# Designing a minibinder for a P-II family nitrogen regulator

The target is a P-II family nitrogen regulator from a Dehalococcoidia bacterium.

Target sequence: MIKIEAVIKPEKATEIGMALMDAGVGGYFLSNVTGKGNEKGIEVTTGGTKKFRRATVPKTIITTVVDESQKEMVISILLKNAKTGDGEIGDGKIFISNVEEVIRVRTNERGKEAL

Starting binder sequence: MKETKRRFKKAKRRFRRLQRAARHTKSIRIKRLIRFINILIALRTADFARLAAMPGGPDDPEVVAMQQLAIQTVKDIEKVLGILEAEIERVRNQ

Modelled complex:
Amino acid sequence: MIKIEAVIKPEKATEIGMALMDAGVGGYFLSNVTGKGNEKGIEVTTGGTKKFRRATVPKTIITTVVDESQKEMVISILLKNAKTGDGEIGDGKIFISNVEEVIRVRTNERGKEAL
Amino acid sequence: MKETKRRFKKAKRRFRRLQRAARHTKSIRIKRLIRFINILIALRTADFARLAAMPGGPDDPEVVAMQQLAIQTVKDIEKVLGILEAEIERVRNQ
């Protein structure tokens, strides 16, 4: 099983979430975060000296755990819907990691059945 | 921000009415839309909790960014509620 975490523009979150829903991806979580990226901040002049403030950029994280058979489908949906035009800085990143085991707390079920 | 909170309360009441109207649905799409709206409501609720706990004032860039996120999430909830309502009506007219 794999965990897919996509850090994307907040305005893309609903489109991506609905596309995942329509593809039959049963569960995912959304989180809103703020962070500093590679984007240049607002230019600020103080006492005649220019200073740059690193921008605080809002992002949404989509997290899902899927079977490996769904991996490429989920990645394709994320890439297609997260991009702005042909791709821009700030369109996001996808982090993929292995999940050794999933355990459903309510039933103590383990593995794929616990998804 | 008072306006966004008011819109969110109204959106939640509308959602509960739509859930009751569709409580016996066999439509997979209606069930999926309801699940997605619950995800968005949970996101908005977490954003409000985070905003209430932030130490910065209204001009703090992190506070402004979180307010932007909260506003966007409420707009998204309203949009998807419209889609859910239309789908409920479509299924009823079959």

All structures here are computer models, and every effect on binding is predicted from them rather than measured.

## The binder's second and third helices

The first mutant combines I39V, R50L and E62Y, and it ranks far worse than the starting design. In the starting binder, Ile39 on helix 2 rests against the target's Tyr28 and Leu30, Arg50 hydrogen-bonds to the backbone of target Asn32, and Glu62 on helix 3 lies against target Thr56. The mutant cannot be placed reliably, so its contacts offer no explanation. The starting design remains the running best.

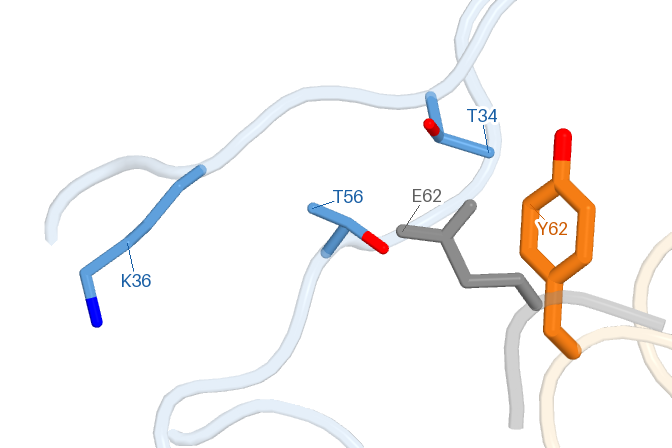
E62Y near target Thr34, Lys36 and Thr56, with the old side chain in gray, the new one in orange and target residues in blue. In every panel, a dashed line is a polar contact in that particular model; only those that persist from model to model count as bonds in the text.

With I39A and A65K, the predicted effect is negative. Binder Ala39 only grazes the target's Leu30 and no longer reaches Tyr28, probably because a methyl group covers so little hydrophobic surface. Binder Ala65 had skimmed the target's Thr34, Thr56 and Pro58, while the longer lysine finds no lasting partner.

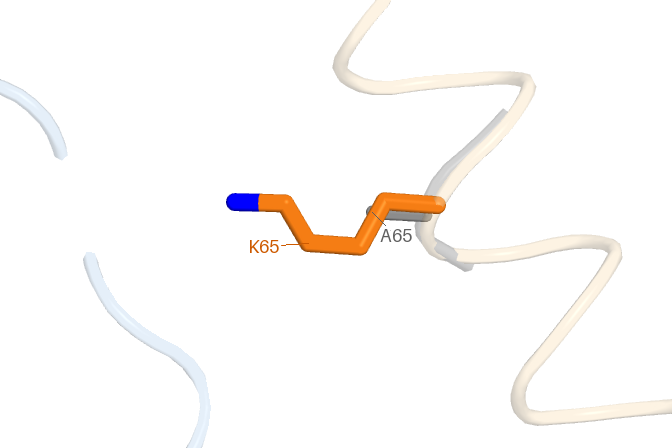
A65K, with the old binder laid onto the new pose and no target residue near enough to draw.

Together, L43N, E62P and D76E make binding much less likely, by the model. Binder Leu43 had stretched along the target's Leu30, Ser31 and Asn32; asparagine meets only Leu30, although it adds a backbone hydrogen bond there. Binder Pro62 nearly loses target Thr56, and proline can also strain a helix. Binder Glu76 keeps the aspartate's hydrogen bond to target Thr14, so the other mutations are the likelier causes.

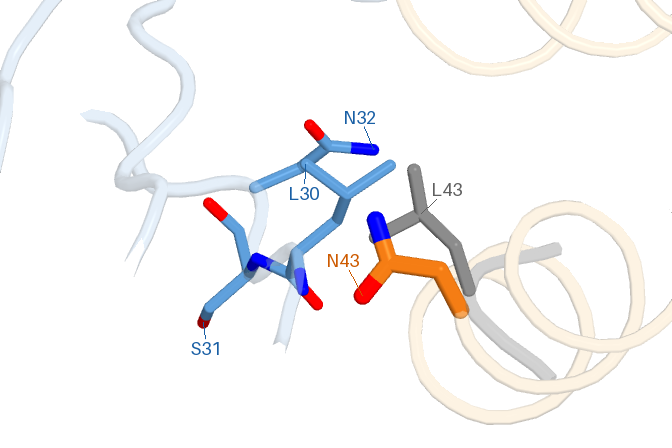
L43N beside target Leu30, Ser31 and Asn32.

The pair R32K and I39M ranks better. Binder Lys32 leans on the target's Met21 as arginine did, and binder Met39 retains the target's Tyr28 and Leu30. Elsewhere, binder Gln72 now settles against the target's Pro10 and Glu11. Flexible, unbranched methionine may let the helices seat more comfortably, but neither mutation is tested alone. Both are carried forward in the new running best.

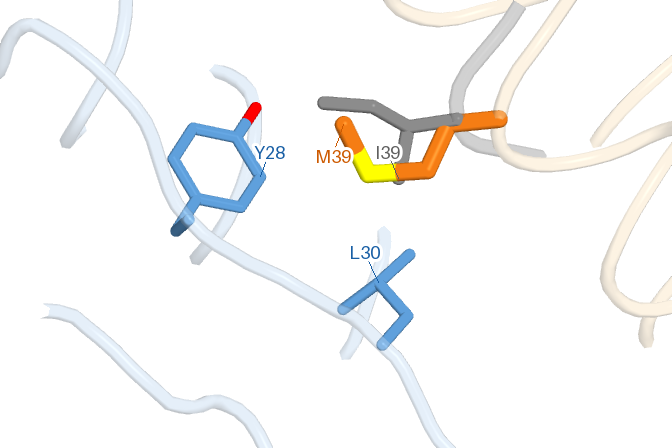
I39M beside target Tyr28 and Leu30.

L43V with E62K is expected to hurt. The shorter binder Val43 holds the target's Leu30 but falls short of Ser31 and Asn32. In the running best, binder Glu62 hydrogen-bonds to target Thr34 as well as touching Thr56. Lysine, which cannot accept a hydrogen bond, loses Thr34 and only brushes Thr56.

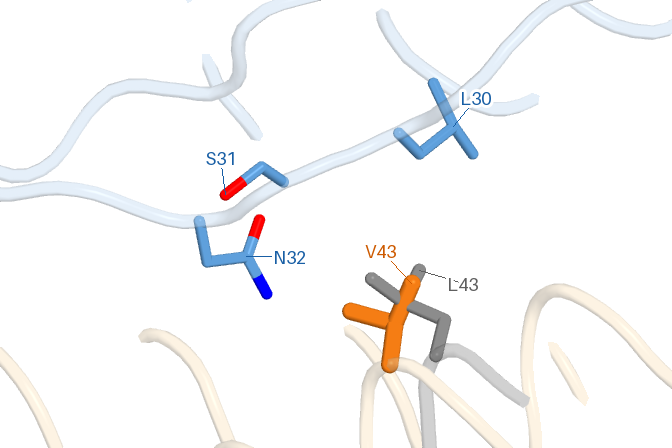
L43V beside target Leu30, Ser31 and Asn32.

## Around the target's Asn32 and Thr34

A mutant carrying D47R and P61T is predicted to destabilize the complex. Binder Asp47 had hydrogen-bonded to the target's Asn32; arginine does so too and reaches on to Pro10 and Thr60. Binder Thr61 gives up proline's faint contact with the target's Arg53 and Thr56. The whole binder shifts, gaining contacts elsewhere but pulling its Leu43 off target Ser31 and Asn32 and breaking its Arg50 bond to the Asn32 backbone. The new contacts apparently do not repay those displaced.

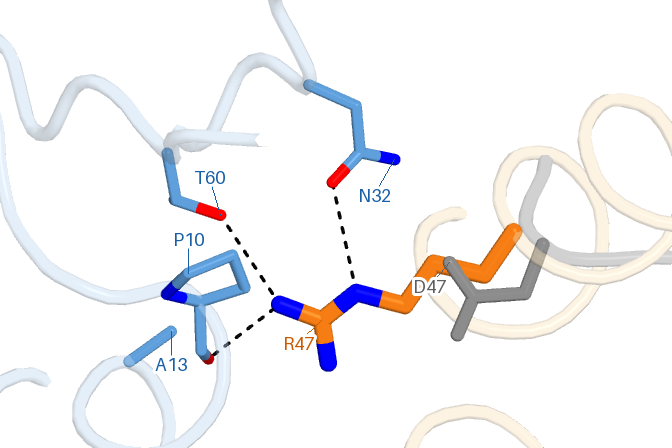
D47R among target Pro10, Ala13, Asn32 and Thr60, with the old binder laid onto the new pose.

For L33K and E62Q, the predicted effect is strongly negative. Binder Lys33 still touches the target's Met21, though it brings a charge where leucine offered only hydrocarbon. Binder Gln62 leaves the target's Thr34 and Thr56 for Ile42. Helix 2 also loosens: its Met39 loses target Leu30, and its Arg50 loses the bond to target Asn32.

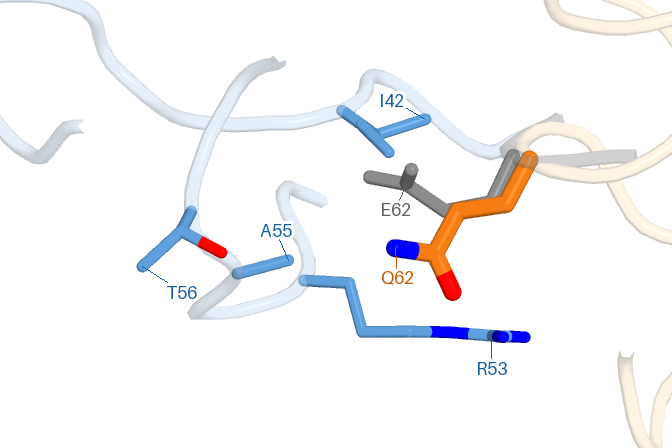
E62Q with target Ile42, Arg53, Ala55 and Thr56, the old binder laid onto the new pose.

Paired instead with V80I, E62Q again ranks far worse. Binder Gln62 now hydrogen-bonds to target Thr56 in place of Thr34, and the larger binder Ile80 touches target Thr14 as well as Met18. Along helix 3, binder Leu69, Gln72 and Thr73 part from the target's Pro58, Pro10 and Asn32, respectively. Both Gln62 mutants lose the Thr34 bond, which suggests that the carboxylate matters, although each carries a second mutation.

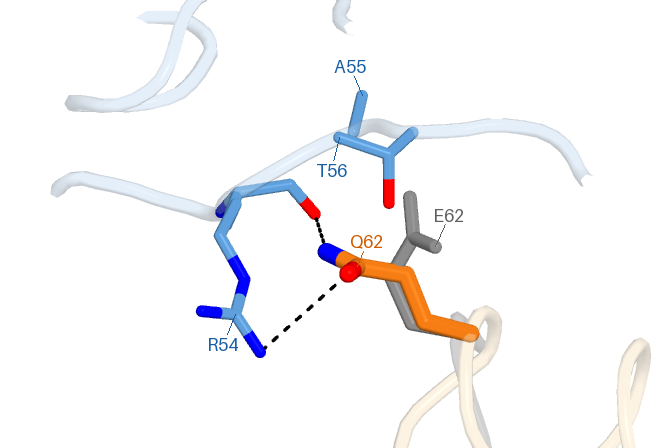
E62Q near target Arg54, Ala55 and Thr56, with the old binder laid onto the new pose.

Combining L33V, E62S and L69Y leaves the binder far less likely to bind, by the model, and no dependable arrangement of the complex emerges. Binder Leu69 had nestled among the target's Pro10, Asn32 and Pro58, a space that tyrosine may overfill. The shorter Val33 and Ser62 might also miss their predecessors' target partners, Met21 and Thr34.

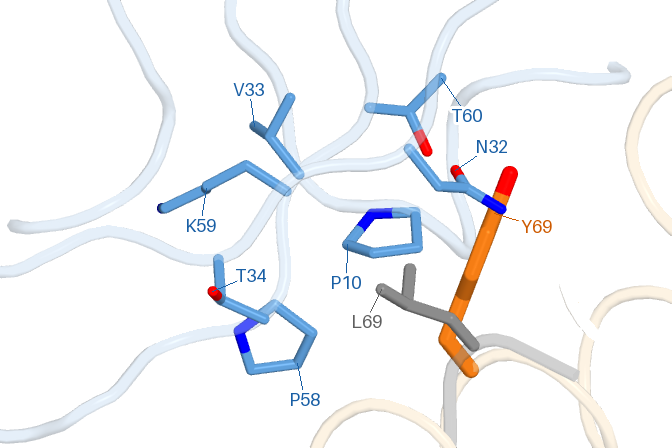
L69Y among target Pro10, Asn32, Thr34 and Pro58, with the mutant laid onto the earlier design's pose.

## From the target's helix to its strands

The mutant with M39Q, P61A and I83M ranks worse. Binder Gln39 hydrogen-bonds to the backbone of target Tyr28 but gives up Leu30, which a polar amide is less suited to cover. Binder Ala61 keeps only a faint touch on target Thr56. Binder Met83 scarcely reaches the target's Met18, where isoleucine had sat firmly, and binder Leu33 loses target Met21. Thinner hydrophobic packing is a plausible cause.

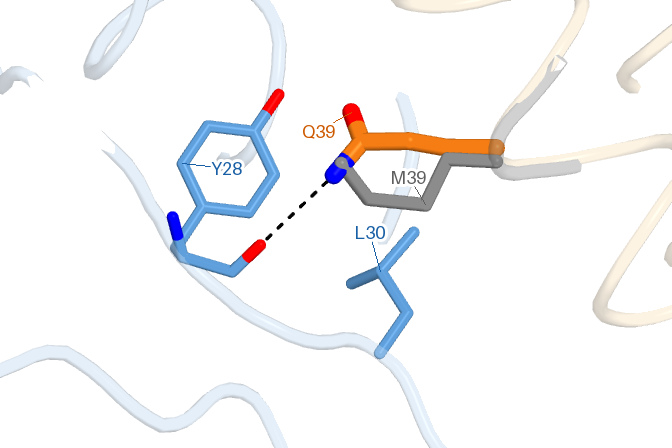
M39Q beside target Tyr28 and Leu30.

R29K and L43H are expected to hurt considerably. Although binder Lys29 is still positive, it fails to keep arginine's salt bridge to the target's Asp22, perhaps for lack of reach. Binder His43 retains leucine's partners and adds a hydrogen bond to target Asn32. However, binder Asp47 loses its packing against that residue and binder Arg50 its backbone bond, so the ring may be disturbing its neighbors.

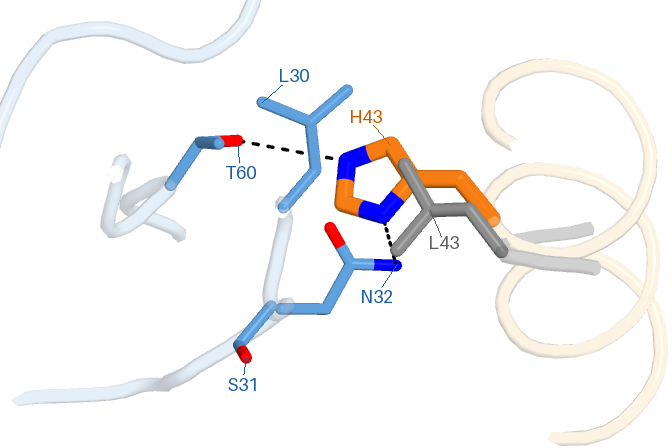
L43H with target Leu30, Ser31, Asn32 and Thr60.

Introducing R50E, A65V and Q72R is predicted to destabilize the complex greatly. Binder Glu50 cannot donate a hydrogen bond as arginine did to the backbone of target Asn32, and it loses touch with the target. Binder Val65 adds target Ile42 to alanine's contact with Pro58, while binder Leu69 loses Pro58, possibly through crowding. Binder Arg72 bonds to the backbone of target Glu11 but leaves Pro10. Even a new salt bridge between binder Glu62 and target Arg54 does not rescue the mutant.

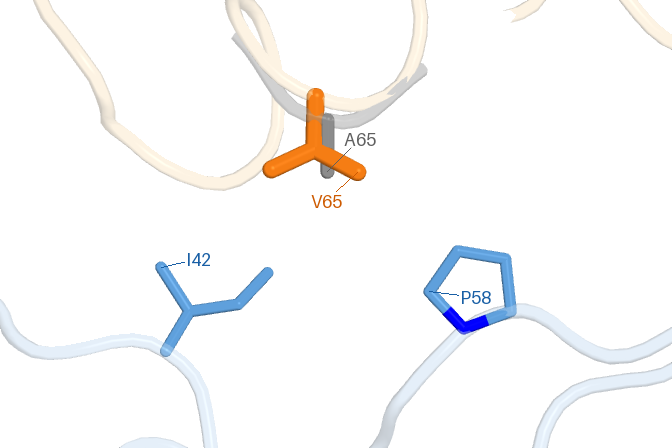
A65V with target Ile42 and Pro58, the old binder laid onto the new pose.

When M39I restores the original isoleucine alongside L43Q, the predicted effect is negative. Binder Ile39 here touches the target's Leu30 but not Tyr28. Binder Gln43 gains a hydrogen bond to target Asn32 and loses Ser31. As with asparagine and histidine at this position, an added hydrogen bond comes in a mutant that ranks lower, suggesting that leucine's shape and nonpolar surface count for more.

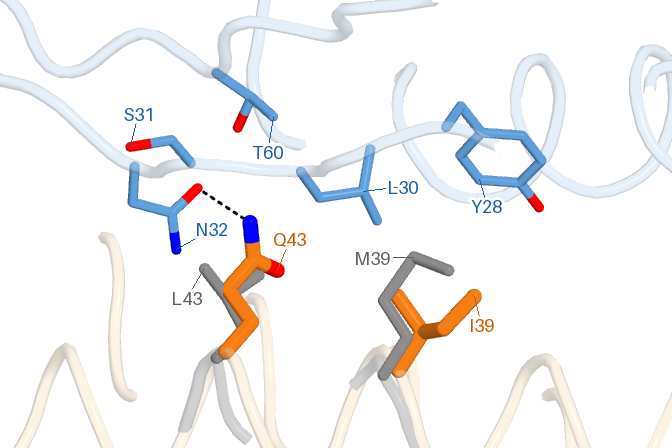
L43Q and M39I with target Tyr28, Leu30, Ser31, Asn32 and Thr60.

The combination of R29L, L33N and V80A ranks far worse, and the model finds no convincing placement for it. All three positions had faced the same target helix, with binder Arg29 paired to Asp22, Leu33 against Met21 and Val80 against Met18. Removing the charge and reducing the hydrophobic cover of the methionines could weaken this whole end of the interface.

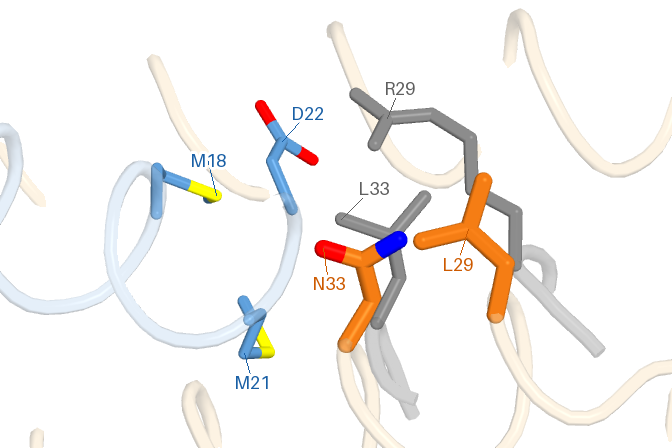
L33N and R29L near target Met18, Met21 and Asp22.

K32M, F36W and R50L together also make binding much less likely, by the model, and leave the binder's position uncertain. Binder Phe36 had lain against the target's Thr14, Gly17, Met18 and Tyr28. Glycine leaves room for a ring, but perhaps not one as large as tryptophan's. Binder Leu50 could not make arginine's hydrogen bond to target Asn32, and the effect of Met32 replacing lysine beside target Met21 is unknown.

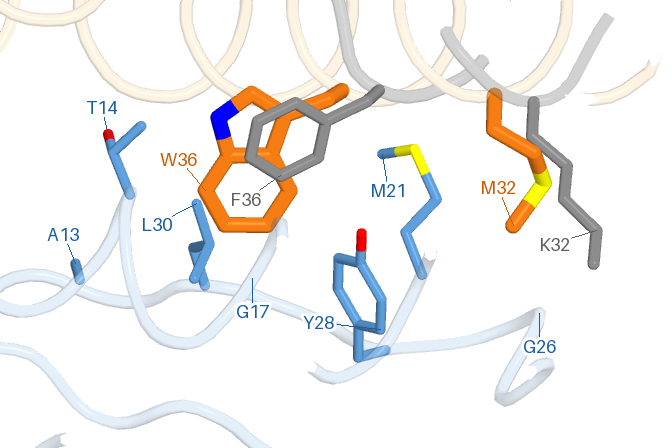
F36W and K32M with target Thr14, Gly17, Met21, Tyr28 and Leu30.

## Outlying binder positions and the target's Asn32 strand

F48L with V74L is predicted to stabilize the complex. Neither binder position, on helices 2 and 3 respectively, makes lasting contact with the target before or after, so the contacts do not explain the gain. The leucines may adjust how the binder's own helices fit together. Both join the running best.

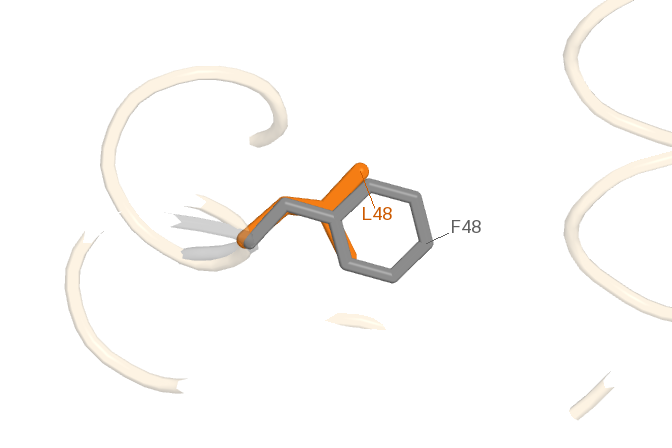
F48L, with no target residue near enough to draw.

Adding K10A, M66R and Q67K is expected to help. Binder positions 10 and 67 stay clear of the target. Binder Met66 had only skimmed target Thr34 in the running best, whereas arginine, a long hydrogen-bond donor, reaches the backbone of target Asn32. Binder Asp47 keeps its own bond to Asn32 but lies less closely against it. The new backbone bond is a plausible source of the gain, though M66R is not isolated. All three mutations are carried forward.

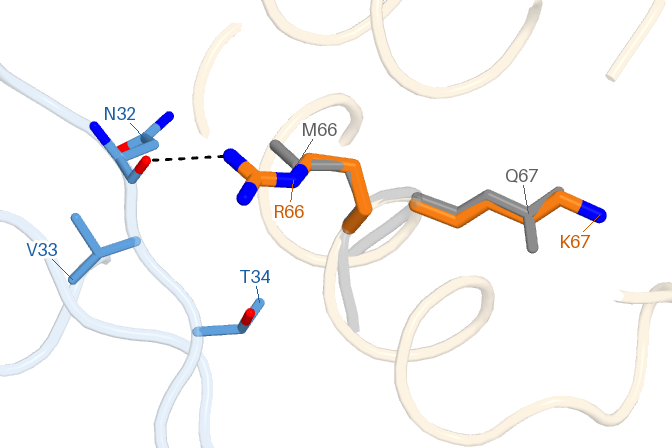
M66R and Q67K near target Asn32, Val33 and Thr34.

The mutant bearing P61E, L69R and I83V ranks far worse. Binder Glu61 loses proline's contact with target Arg53, while binder Val83 still meets target Met18. Binder Arg69 bonds to the backbone of target Val33 but abandons Pro10, and binder Arg66 and Thr73 both lose their hydrogen bonds to target Asn32. A long, charged side chain at 69 may disrupt the network around a site that leucine fills neatly.

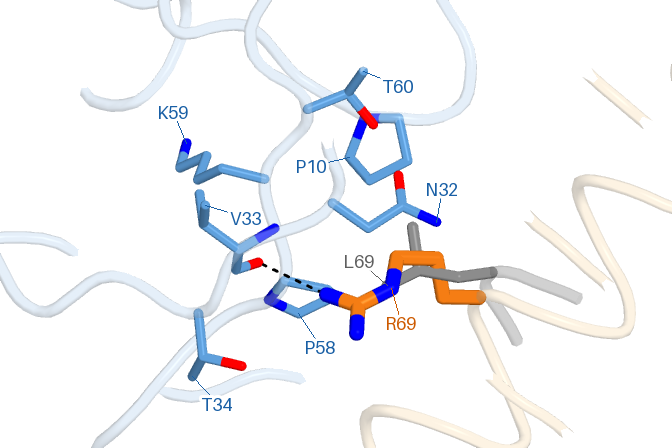
L69R among target Pro10, Asn32, Val33, Thr34 and Pro58.

With K32L, L43I and D47Q, the predicted effect is large and negative. Binder Leu32 keeps target Met21 and adds Gly26, but the differently branched binder Ile43 misses target Ser31, and binder Gln47 loses aspartate's hydrogen bond to target Asn32. On helix 3, binder Glu62 and Arg66 lose their bonds to the target's Thr34 and Asn32. These seemingly mild mutations may unseat both helices from the strand.

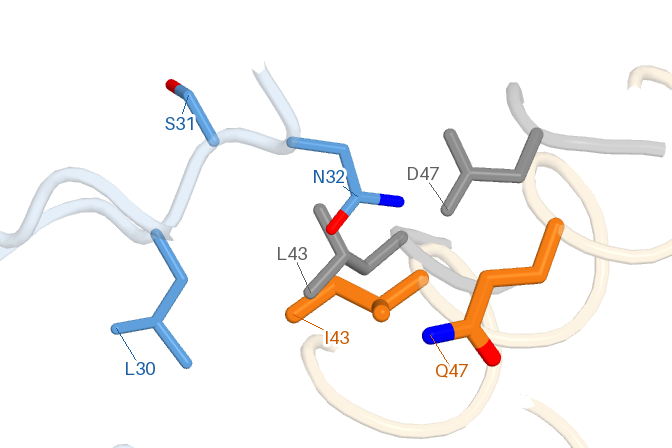
L43I and D47Q beside target Leu30, Ser31 and Asn32.

## What this target wants from a binder

The best design overall carries K10A, R32K, I39M, F48L, M66R, Q67K and V74L. It ranks far better than the start, and its interface is modelled with confidence.

Final binder sequence: MKETKRRFKAAKRRFRRLQRAARHTKSIRIKKLIRFINMLIALRTADLARLAAMPGGPDDPEVVARKQLAIQTLKDIEKVLGILEAEIERVRNQ

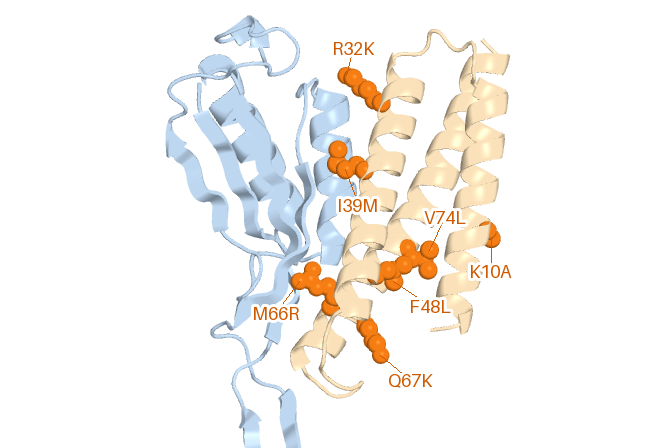
The final complex, with the target in pale blue, the binder in pale orange and side chains that differ from the start as orange spheres.

The predictions favor a closely fitted hydrophobic face. On binder helix 2, Phe36 covers the target's Thr14, Gly17, Met18, Tyr28 and Leu30; Met39 spans Tyr28 and Leu30; and Leu43 follows the strand from Leu30 to Asn32. Binder Leu33 and Lys32 cover target Met21. On helix 3, Leu69 sits among the target's Pro10, Asn32 and Pro58, with small Ala65 also against Pro58, while Val80 and Ile83 cover target Met18.

They also favor well-placed polar partners. The target's Asn32 takes hydrogen bonds from binder Asp47, Thr73 and, at its backbone, Arg66. Binder Glu62 bonds to target Thr34, binder Asp76 to target Thr14, and binder Arg29 pairs with target Asp22. Every mutant replacing binder Arg50 ranks far worse, although its backbone bond is not among the final design's contacts.

The predictions argue against shortening or adding polarity at binder position 39, replacing Leu43 or Glu62, and putting larger side chains at 36, 65 or 69. Because the mutations all come in groups, these preferences are inferences, best supported at the repeatedly varied positions 39, 43 and 62. Avoid, in particular, gaining a hydrogen bond at the expense of the packing and bonds around it.